The target was the chromosomal replication initiator protein DnaA from Anaerotignum sp., possibly a single domain of it.

Target sequence: MTASKRSNNIAYPRQIAMYLSRQMLDLSLPKLGEHFGGRDHTTIIHGINKIQENLKTDKNLQNVIFELENRIKGE

Starting nanobody, numbered sequentially along the chain: QVQLVESGGGLVQPRGSLRLSCAASGFTYKPLLMSWYRQAPGKEREMVSTIFILLGGTNYSDSVKGRFTISRDNAKNTVYLHMNSLKPEDTAVYYCNAETLRVSPWGQGTQVTVSS

Modelled complex:
């Protein structure tokens, strides 16, 4: 995870948050836009798709997502 | 059931400071996001700040950037909004919200009034 001033410049962690919010919490695109700085739906969709695509081959991302999903579920 | 209880609101002079607290209890599932919203009389509720609980990121509306800071004490399941350089335009009821696996609860709100 790349360090930044309070995560404003960490695009990859922000995209993971978008992904989990959409995939696990089923938050609507307008709601995601509110939480992520008023980003339009296209930007949010692209961020989610990037995570989905990278999950096909990136073992470290697979492990991070798996761990975060378990913590959200309380496991 | 998850409950959110806000506190710390009050009457404050312009350029003053306040700290709001949102204490969360009854969690079955950890929140992914926690947020502060506000609603002034006659206006729609607007997002003020969001903290991404497990990832450590924050986001702020342009109207509060540089003046407000959101933070979390994970041990107490409490989120704070540190408000500095307060303006009369910040007068509103401030609400805490959490996004969790099953529910997206809201607190009852705490009034912040910045006198002229």
């Amino acid at each position: 995870m790349t360090a930044s001033k309070r995560s404003n410049n960490i695009a990859y962690p922000r995209q993971i948050a978008m992904y989990l919010s959409r995939q696990m919490l089923d938050l609507s695109l307008p709601k995601l836009g509110e939480h992520f700085g008023g980003r339009d739906h296209t930007t949010i969709i692209h961020g989610i798709n990037k995570i989905q695509e990278n999950l096909k081959t990136d073992k470290n991302l697979q492990n991070v997502i798996f761990e975060l999903e378990n913590r959200i579920k309380g496991e | 059931q998850v409950q959110l209880v806000e506190s710390g609101g009050g009457l404050v002079q312009p350029r003053g400071s306040l700290r709001l607290s949102c204490a969360a209890s009854g969690f079955t599932y950890k929140p992914l996001l926690m947020s502060w919203y506000r609603q002034a009389p006659g206006k729609e509720r607007e997002m003020v700040s969001t903290i991404f609980i497990l990832l450590g990121g924050t986001n702020y509306s342009d109207s509060v950037k540089g003046r407000f800071t959101i933070s979390r004490d994970n041990a107490k399941n409490t989120v704070y909004l540190h408000m500095n350089s307060l303006k009369p335009e910040d007068t509103a009821v401030y609400y805490c919200n959490a996004e969790t696996l099953r529910v997206s609860p809201w607190g009852q709100g705490t009034q912040v009034t910045v006198s002229s």

All structures and effects on binding described here came from computational prediction, not from laboratory measurement.

Introduced into the starting design, T100Y produced a loss in predicted binding. The binder's T100, in CDR3, only grazed target L25, and the much larger tyrosine did no more. The contacts did not explain the loss, and the starting sequence remained the working design.

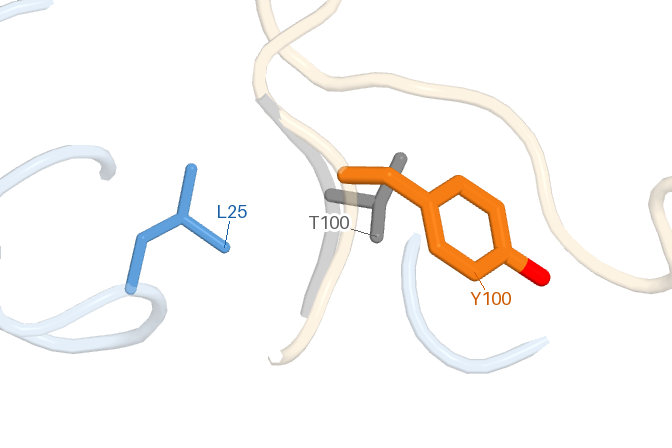
T100Y is shown beside target L25, with the old side chain gray, the new one orange and target residues blue. Throughout, dashed lines are the polar contacts of just the one model drawn; the text counts only contacts that most of the models share.

According to the structural model, L55S/T100Y greatly decreased binding, leaving no reliable bound arrangement. The binder's L55, in CDR2, had rested against a nonpolar patch formed by target P13, I16, A17 and L68. Since T100Y alone had cost less, the further damage probably came from serine, which is too short and polar to cover such a patch. Neither mutation was kept.

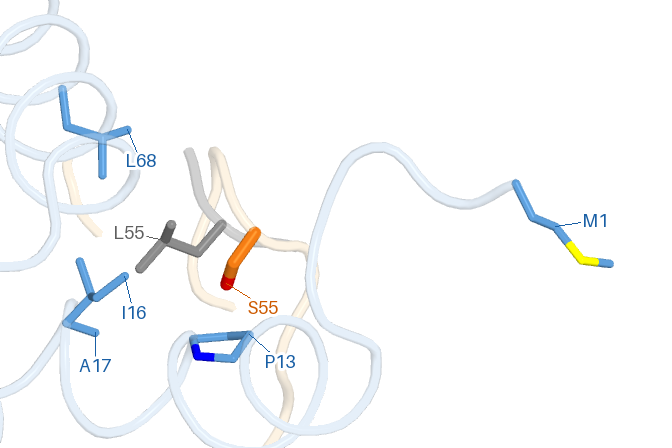
L55S is shown with target M1, P13, I16, A17 and L68.

L54P was worth a look, because it improved predicted binding. Leucine at this CDR2 position had touched target L68, R71 and I72, whereas proline retained only I72. Other binder residues rearranged: F52 traded target F36 for L20, L32 left target L20 and S21, and K30 and L101 reached target E75 and I72, respectively. Proline restricts the backbone, so it may have held the loop in a shape that suited this surface. The mutant became the working design.

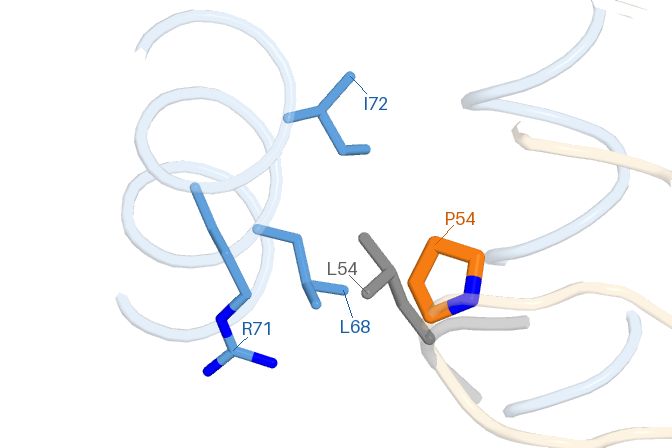
L54P is shown with target L68, R71 and I72.

Carrying L32I/T100S, the binder was expected to attach more firmly. In CDR1, isoleucine kept the leucine's contacts with target L25 and I72, while serine in CDR3 still only brushed L25. The binder's L33 and E99 both gained contact with target L25, suggesting a closer fit around that side chain. Neither mutation was tested alone, so the credit could not be divided, and both were carried forward.

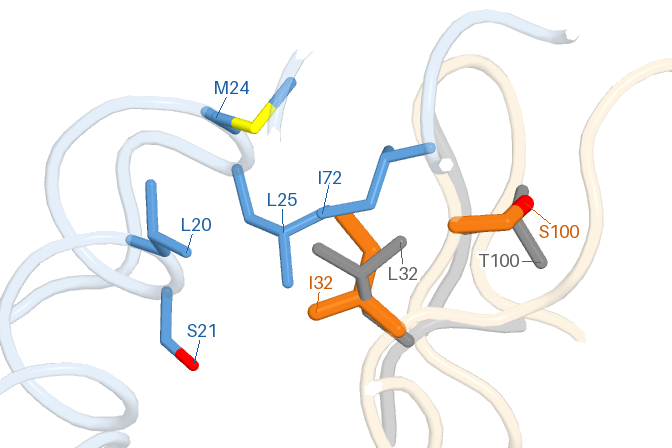
L32I/T100S is shown with target L20, S21, M24, L25 and I72.

Binding-wise, the S35D mutant was predicted to be severely impaired, and the model could not place it with confidence. The binder's S35, in CDR1, lay at the edge of target H35 and had hydrogen-bonded to it in the starting design. Aspartate may have put too much bulk and charge into a space suited to a small hydroxyl. Serine stayed.

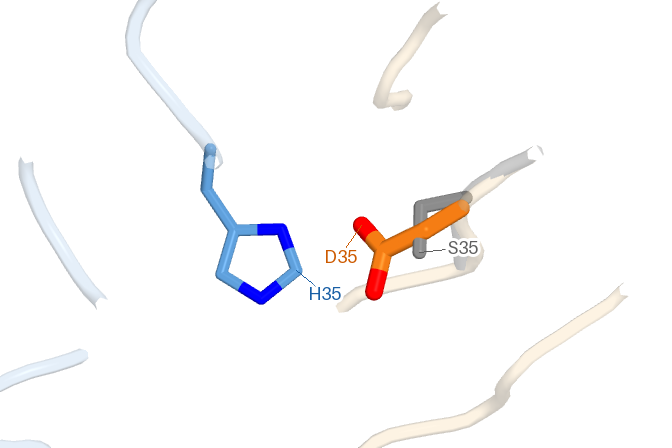
S35D is shown near target H35, with the mutant laid onto the earlier design's pose.

Swapped into the working design, F52I sharply impaired modelled binding. The binder's CDR2 phenylalanine had lain against A17 and L20 of a target helix. With isoleucine, the binder docked differently and this position made only a glancing contact with target L68. Nonpolar character alone was apparently insufficient without the ring's reach and flat face, and F52 was retained.

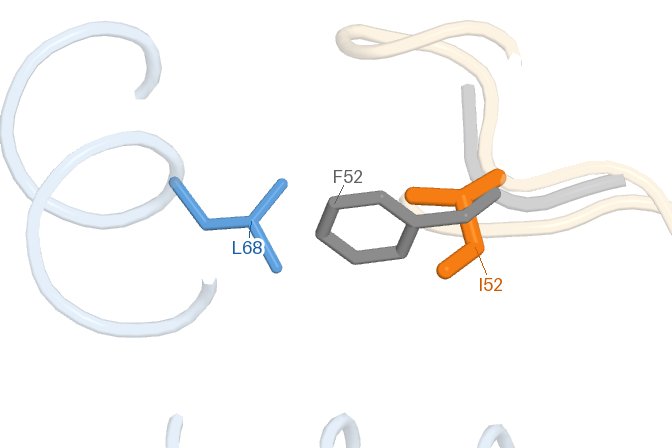
F52I is shown near target L68, with the old binder laid onto the new pose.

Introduced into CDR1, L33Y produced a large loss in predicted binding. Leucine had contacted target L25 and H35. Tyrosine kept both, added contacts with target S21 and F36, and hydrogen-bonded to S21, so the contacts alone did not account for the result. Crowding or the cost of burying a hydroxyl may have outweighed the additions. The mutation was discarded.

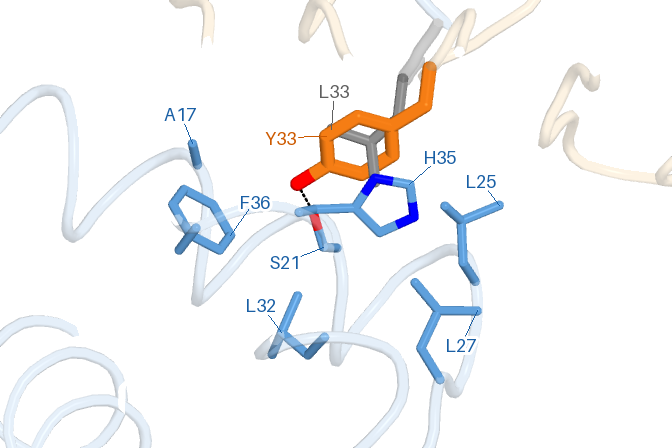
L33Y is shown among target A17, S21, L25, L27, L32, H35 and F36.

According to the model, P54G greatly decreased binding and left the docking uncertain. In the working design, the binder's P54 sat against target I72, and its backbone now hydrogen-bonded to target R71. Glycine removes the nonpolar ring and frees the backbone, which fitted the idea that a restrained loop helped here. Proline was kept.

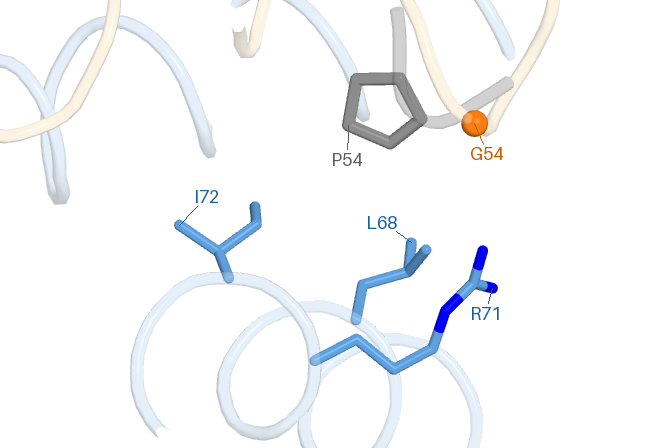
P54G is shown with target L68, R71 and I72.

P54Y deserved attention, because it strongly impaired predicted binding. Tyrosine preserved the backbone hydrogen bond to target R71, touched target L68, R71, I72 and E75, and added a hydrogen bond to E75, but the binder adopted a different pose. Proline had now outperformed leucine, glycine and tyrosine, suggesting that a compact, rigid residue mattered more than a broad contact surface. The working design was unchanged.

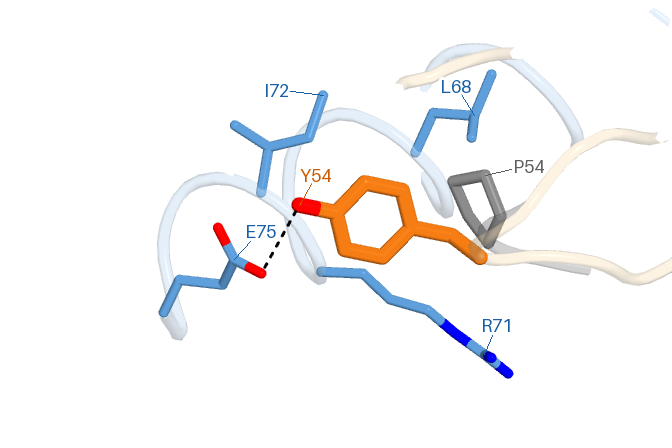
P54Y is shown with target L68, R71, I72 and E75, with the old binder laid onto the new pose.

Carrying N59Y, the binder was expected to attach far less firmly, and no dependable complex emerged. Its CDR2 asparagine had hydrogen-bonded to target R14 and to the backbone of target H35, while leaning against F36. A tyrosine ring probably could not reproduce these short-range polar links, and the mutation was dropped.

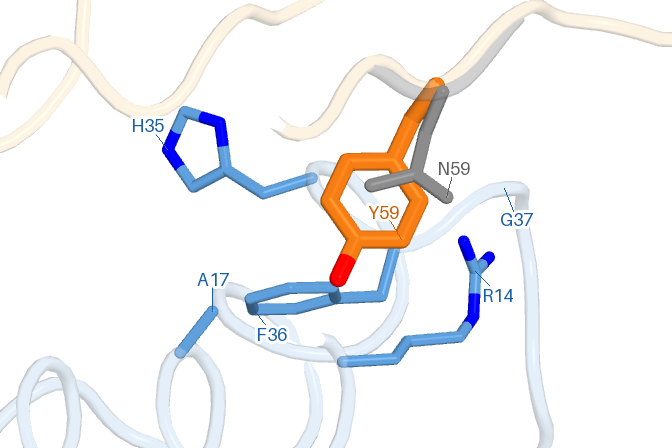
N59Y is shown with target R14, A17, H35, F36 and G37, with the mutant laid onto the earlier design's pose.

In terms of predicted binding, the S35R mutant was heavily impaired. Where the binder's serine had only skimmed target H35, arginine pressed against it and formed a hydrogen bond. That closer contact did not explain the loss, but a long, charged side chain may have been hard to accommodate, especially near the positive target K31. Serine was again retained.

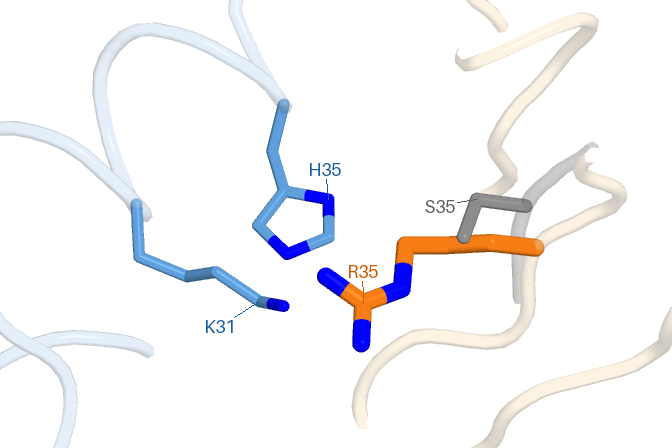
S35R is shown with target K31 and H35.

Swapped into the working design, T50W greatly weakened computed binding, and the model found no convincing way to dock the mutant. The binder's T50, in CDR2, had both touched target H35 and hydrogen-bonded to it. Tryptophan lacks that hydroxyl and was probably too bulky to sit so close to the histidine. It was not adopted.

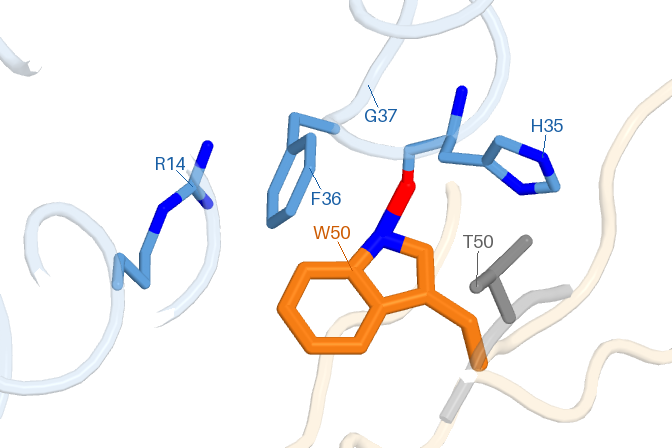
T50W is shown with target R14, H35, F36 and G37.

Introduced into CDR1, Y29L produced a gain in predicted binding. Leucine lay against target K73 just as tyrosine had, plausibly using the nonpolar stem of the lysine. Elsewhere, the binder's framework residue Y37 gained a hydrogen bond to target K31. The smaller side chain may have let the binder settle differently, although the local contacts offered no clear cause. This mutant became the working design.

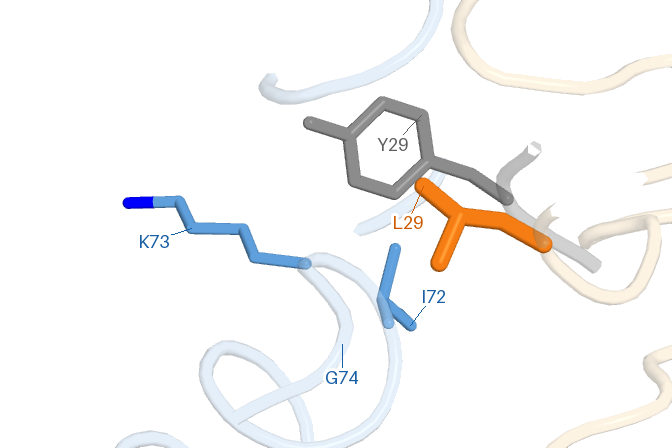
Y29L is shown with target I72, K73 and G74.

According to the structural model, S35N decreased binding by a wide margin. In the new working design, the binder's S35 hydrogen-bonded to target H35. Asparagine bonded to target R14 instead, the pose shifted, and the binder's L29 lost target K73. Acidic, basic and neutral replacements had all fared badly, pointing to their larger size as the shared problem. Serine remained.

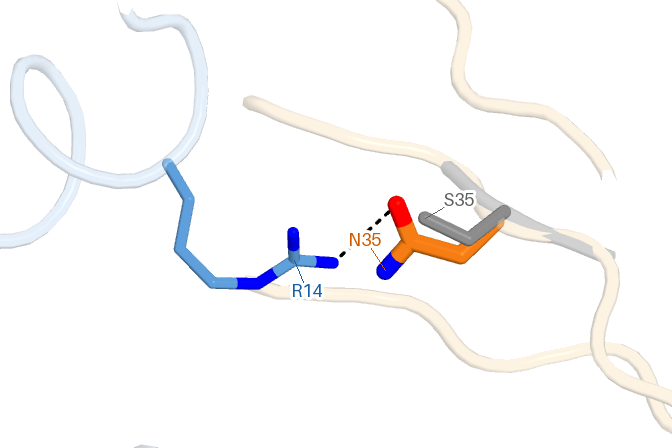
S35N is shown with target R14, with the old binder laid onto the new pose.

N59Q merited a look, because it severely impaired modelled binding and gave no trustworthy docking. The binder's N59 had hydrogen-bonded to target R14 and rested against F36. Glutamine offers the same amide one carbon farther out, so this result, together with N59Y, suggested that the site required a particular reach. Asparagine was kept.

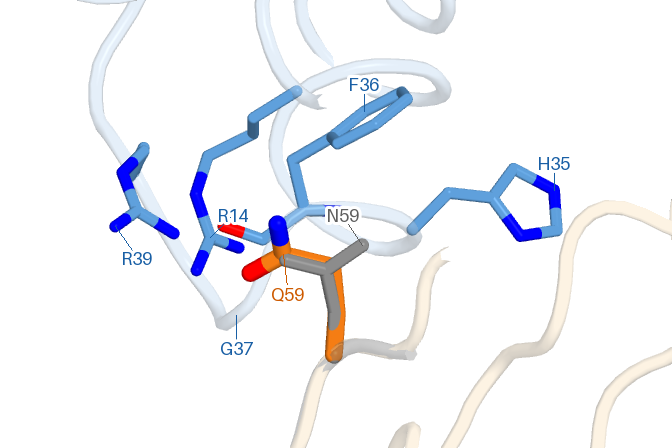
N59Q is shown with target R14, H35, F36, G37 and R39, with the mutant laid onto the earlier design's pose.

Carrying I32W/N97Y, the binder was predicted to attach much less firmly, with no well-defined placement. Its I32 had fitted against target L25 and I72, while N97, in CDR3, had only grazed target H35. Either aromatic replacement could have crowded the interface, and their effects could not be separated. Both were discarded.

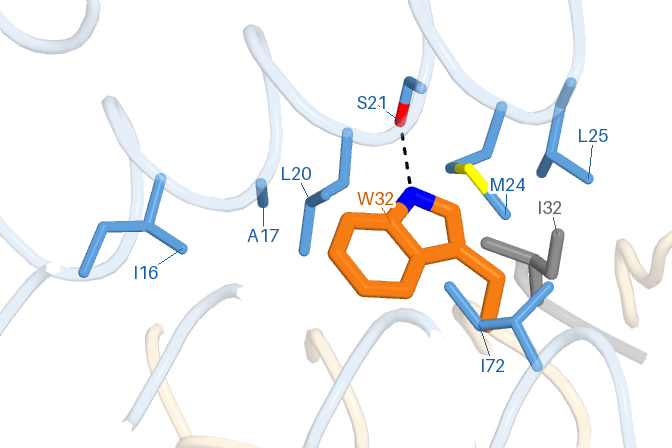
I32W is shown with target I16, A17, L20, S21, M24, L25 and I72.

As for binding, the T50Q mutant was computed to be greatly impaired. Threonine's contact and hydrogen bond with target H35 disappeared, and the binder took up another pose in which glutamine touched target P13. Like tryptophan, glutamine probably extended too far to replace a short hydroxyl-bearing side chain. Threonine stayed.

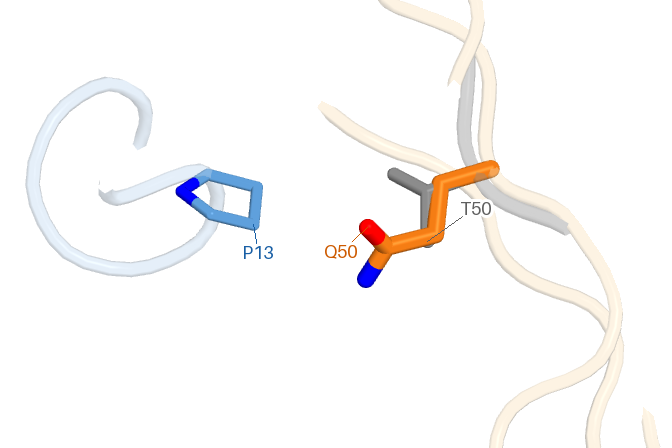
T50Q is shown with target P13, with the old binder laid onto the new pose.

The best design overall therefore carried Y29L/L32I/L54P/T100S. Its predicted binding was far better than that of the start, and its interface was modelled with confidence.

Final sequence: QVQLVESGGGLVQPRGSLRLSCAASGFTLKPILMSWYRQAPGKEREMVSTIFIPLGGTNYSDSVKGRFTISRDNAKNTVYLHMNSLKPEDTAVYYCNAESLRVSPWGQGTQVTVSS

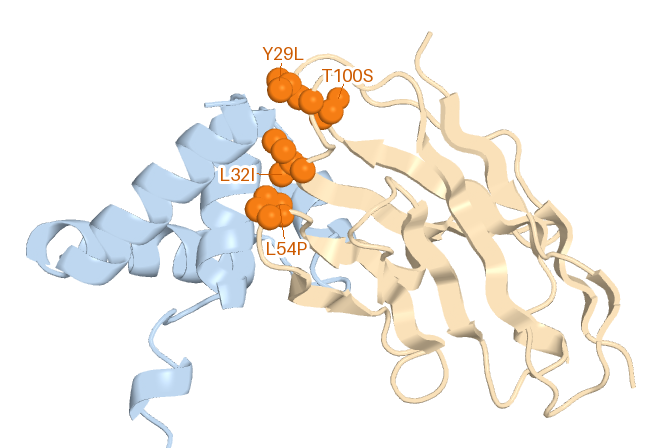
The final complex is shown with the target pale blue, the binder pale orange and the side chains that differ from the start as orange spheres.

The predictions favored a binder that covered the target's nonpolar helical surface with closely fitting side chains. This meant an aromatic F52 against target A17 and L20, an aliphatic L55 against target P13, I16 and L68, and a rigid P54 beside target R71 and I72. The binder's I32, L33 and L101 extended that cover across target M24, L25 and I72, with L29 against target K73 and a small serine at binder position 100.

Around target H35, the predictions favored short polar residues: the binder's S35 and T50 hydrogen-bonded to the histidine, and N59 bonded to target R14 beside F36. The framework residues Y37 and M47, which were never varied, met the neighboring stretch of target K31, E34 and H35. The changes to avoid were larger side chains at binder positions 35, 50 and 59, tyrosine at 33, 54 or 100, glycine at 54, loss of the ring at 52, and a small polar residue at 55. Added contacts did not reliably improve predicted binding, and the gains came from mutations that kept or reduced side-chain size.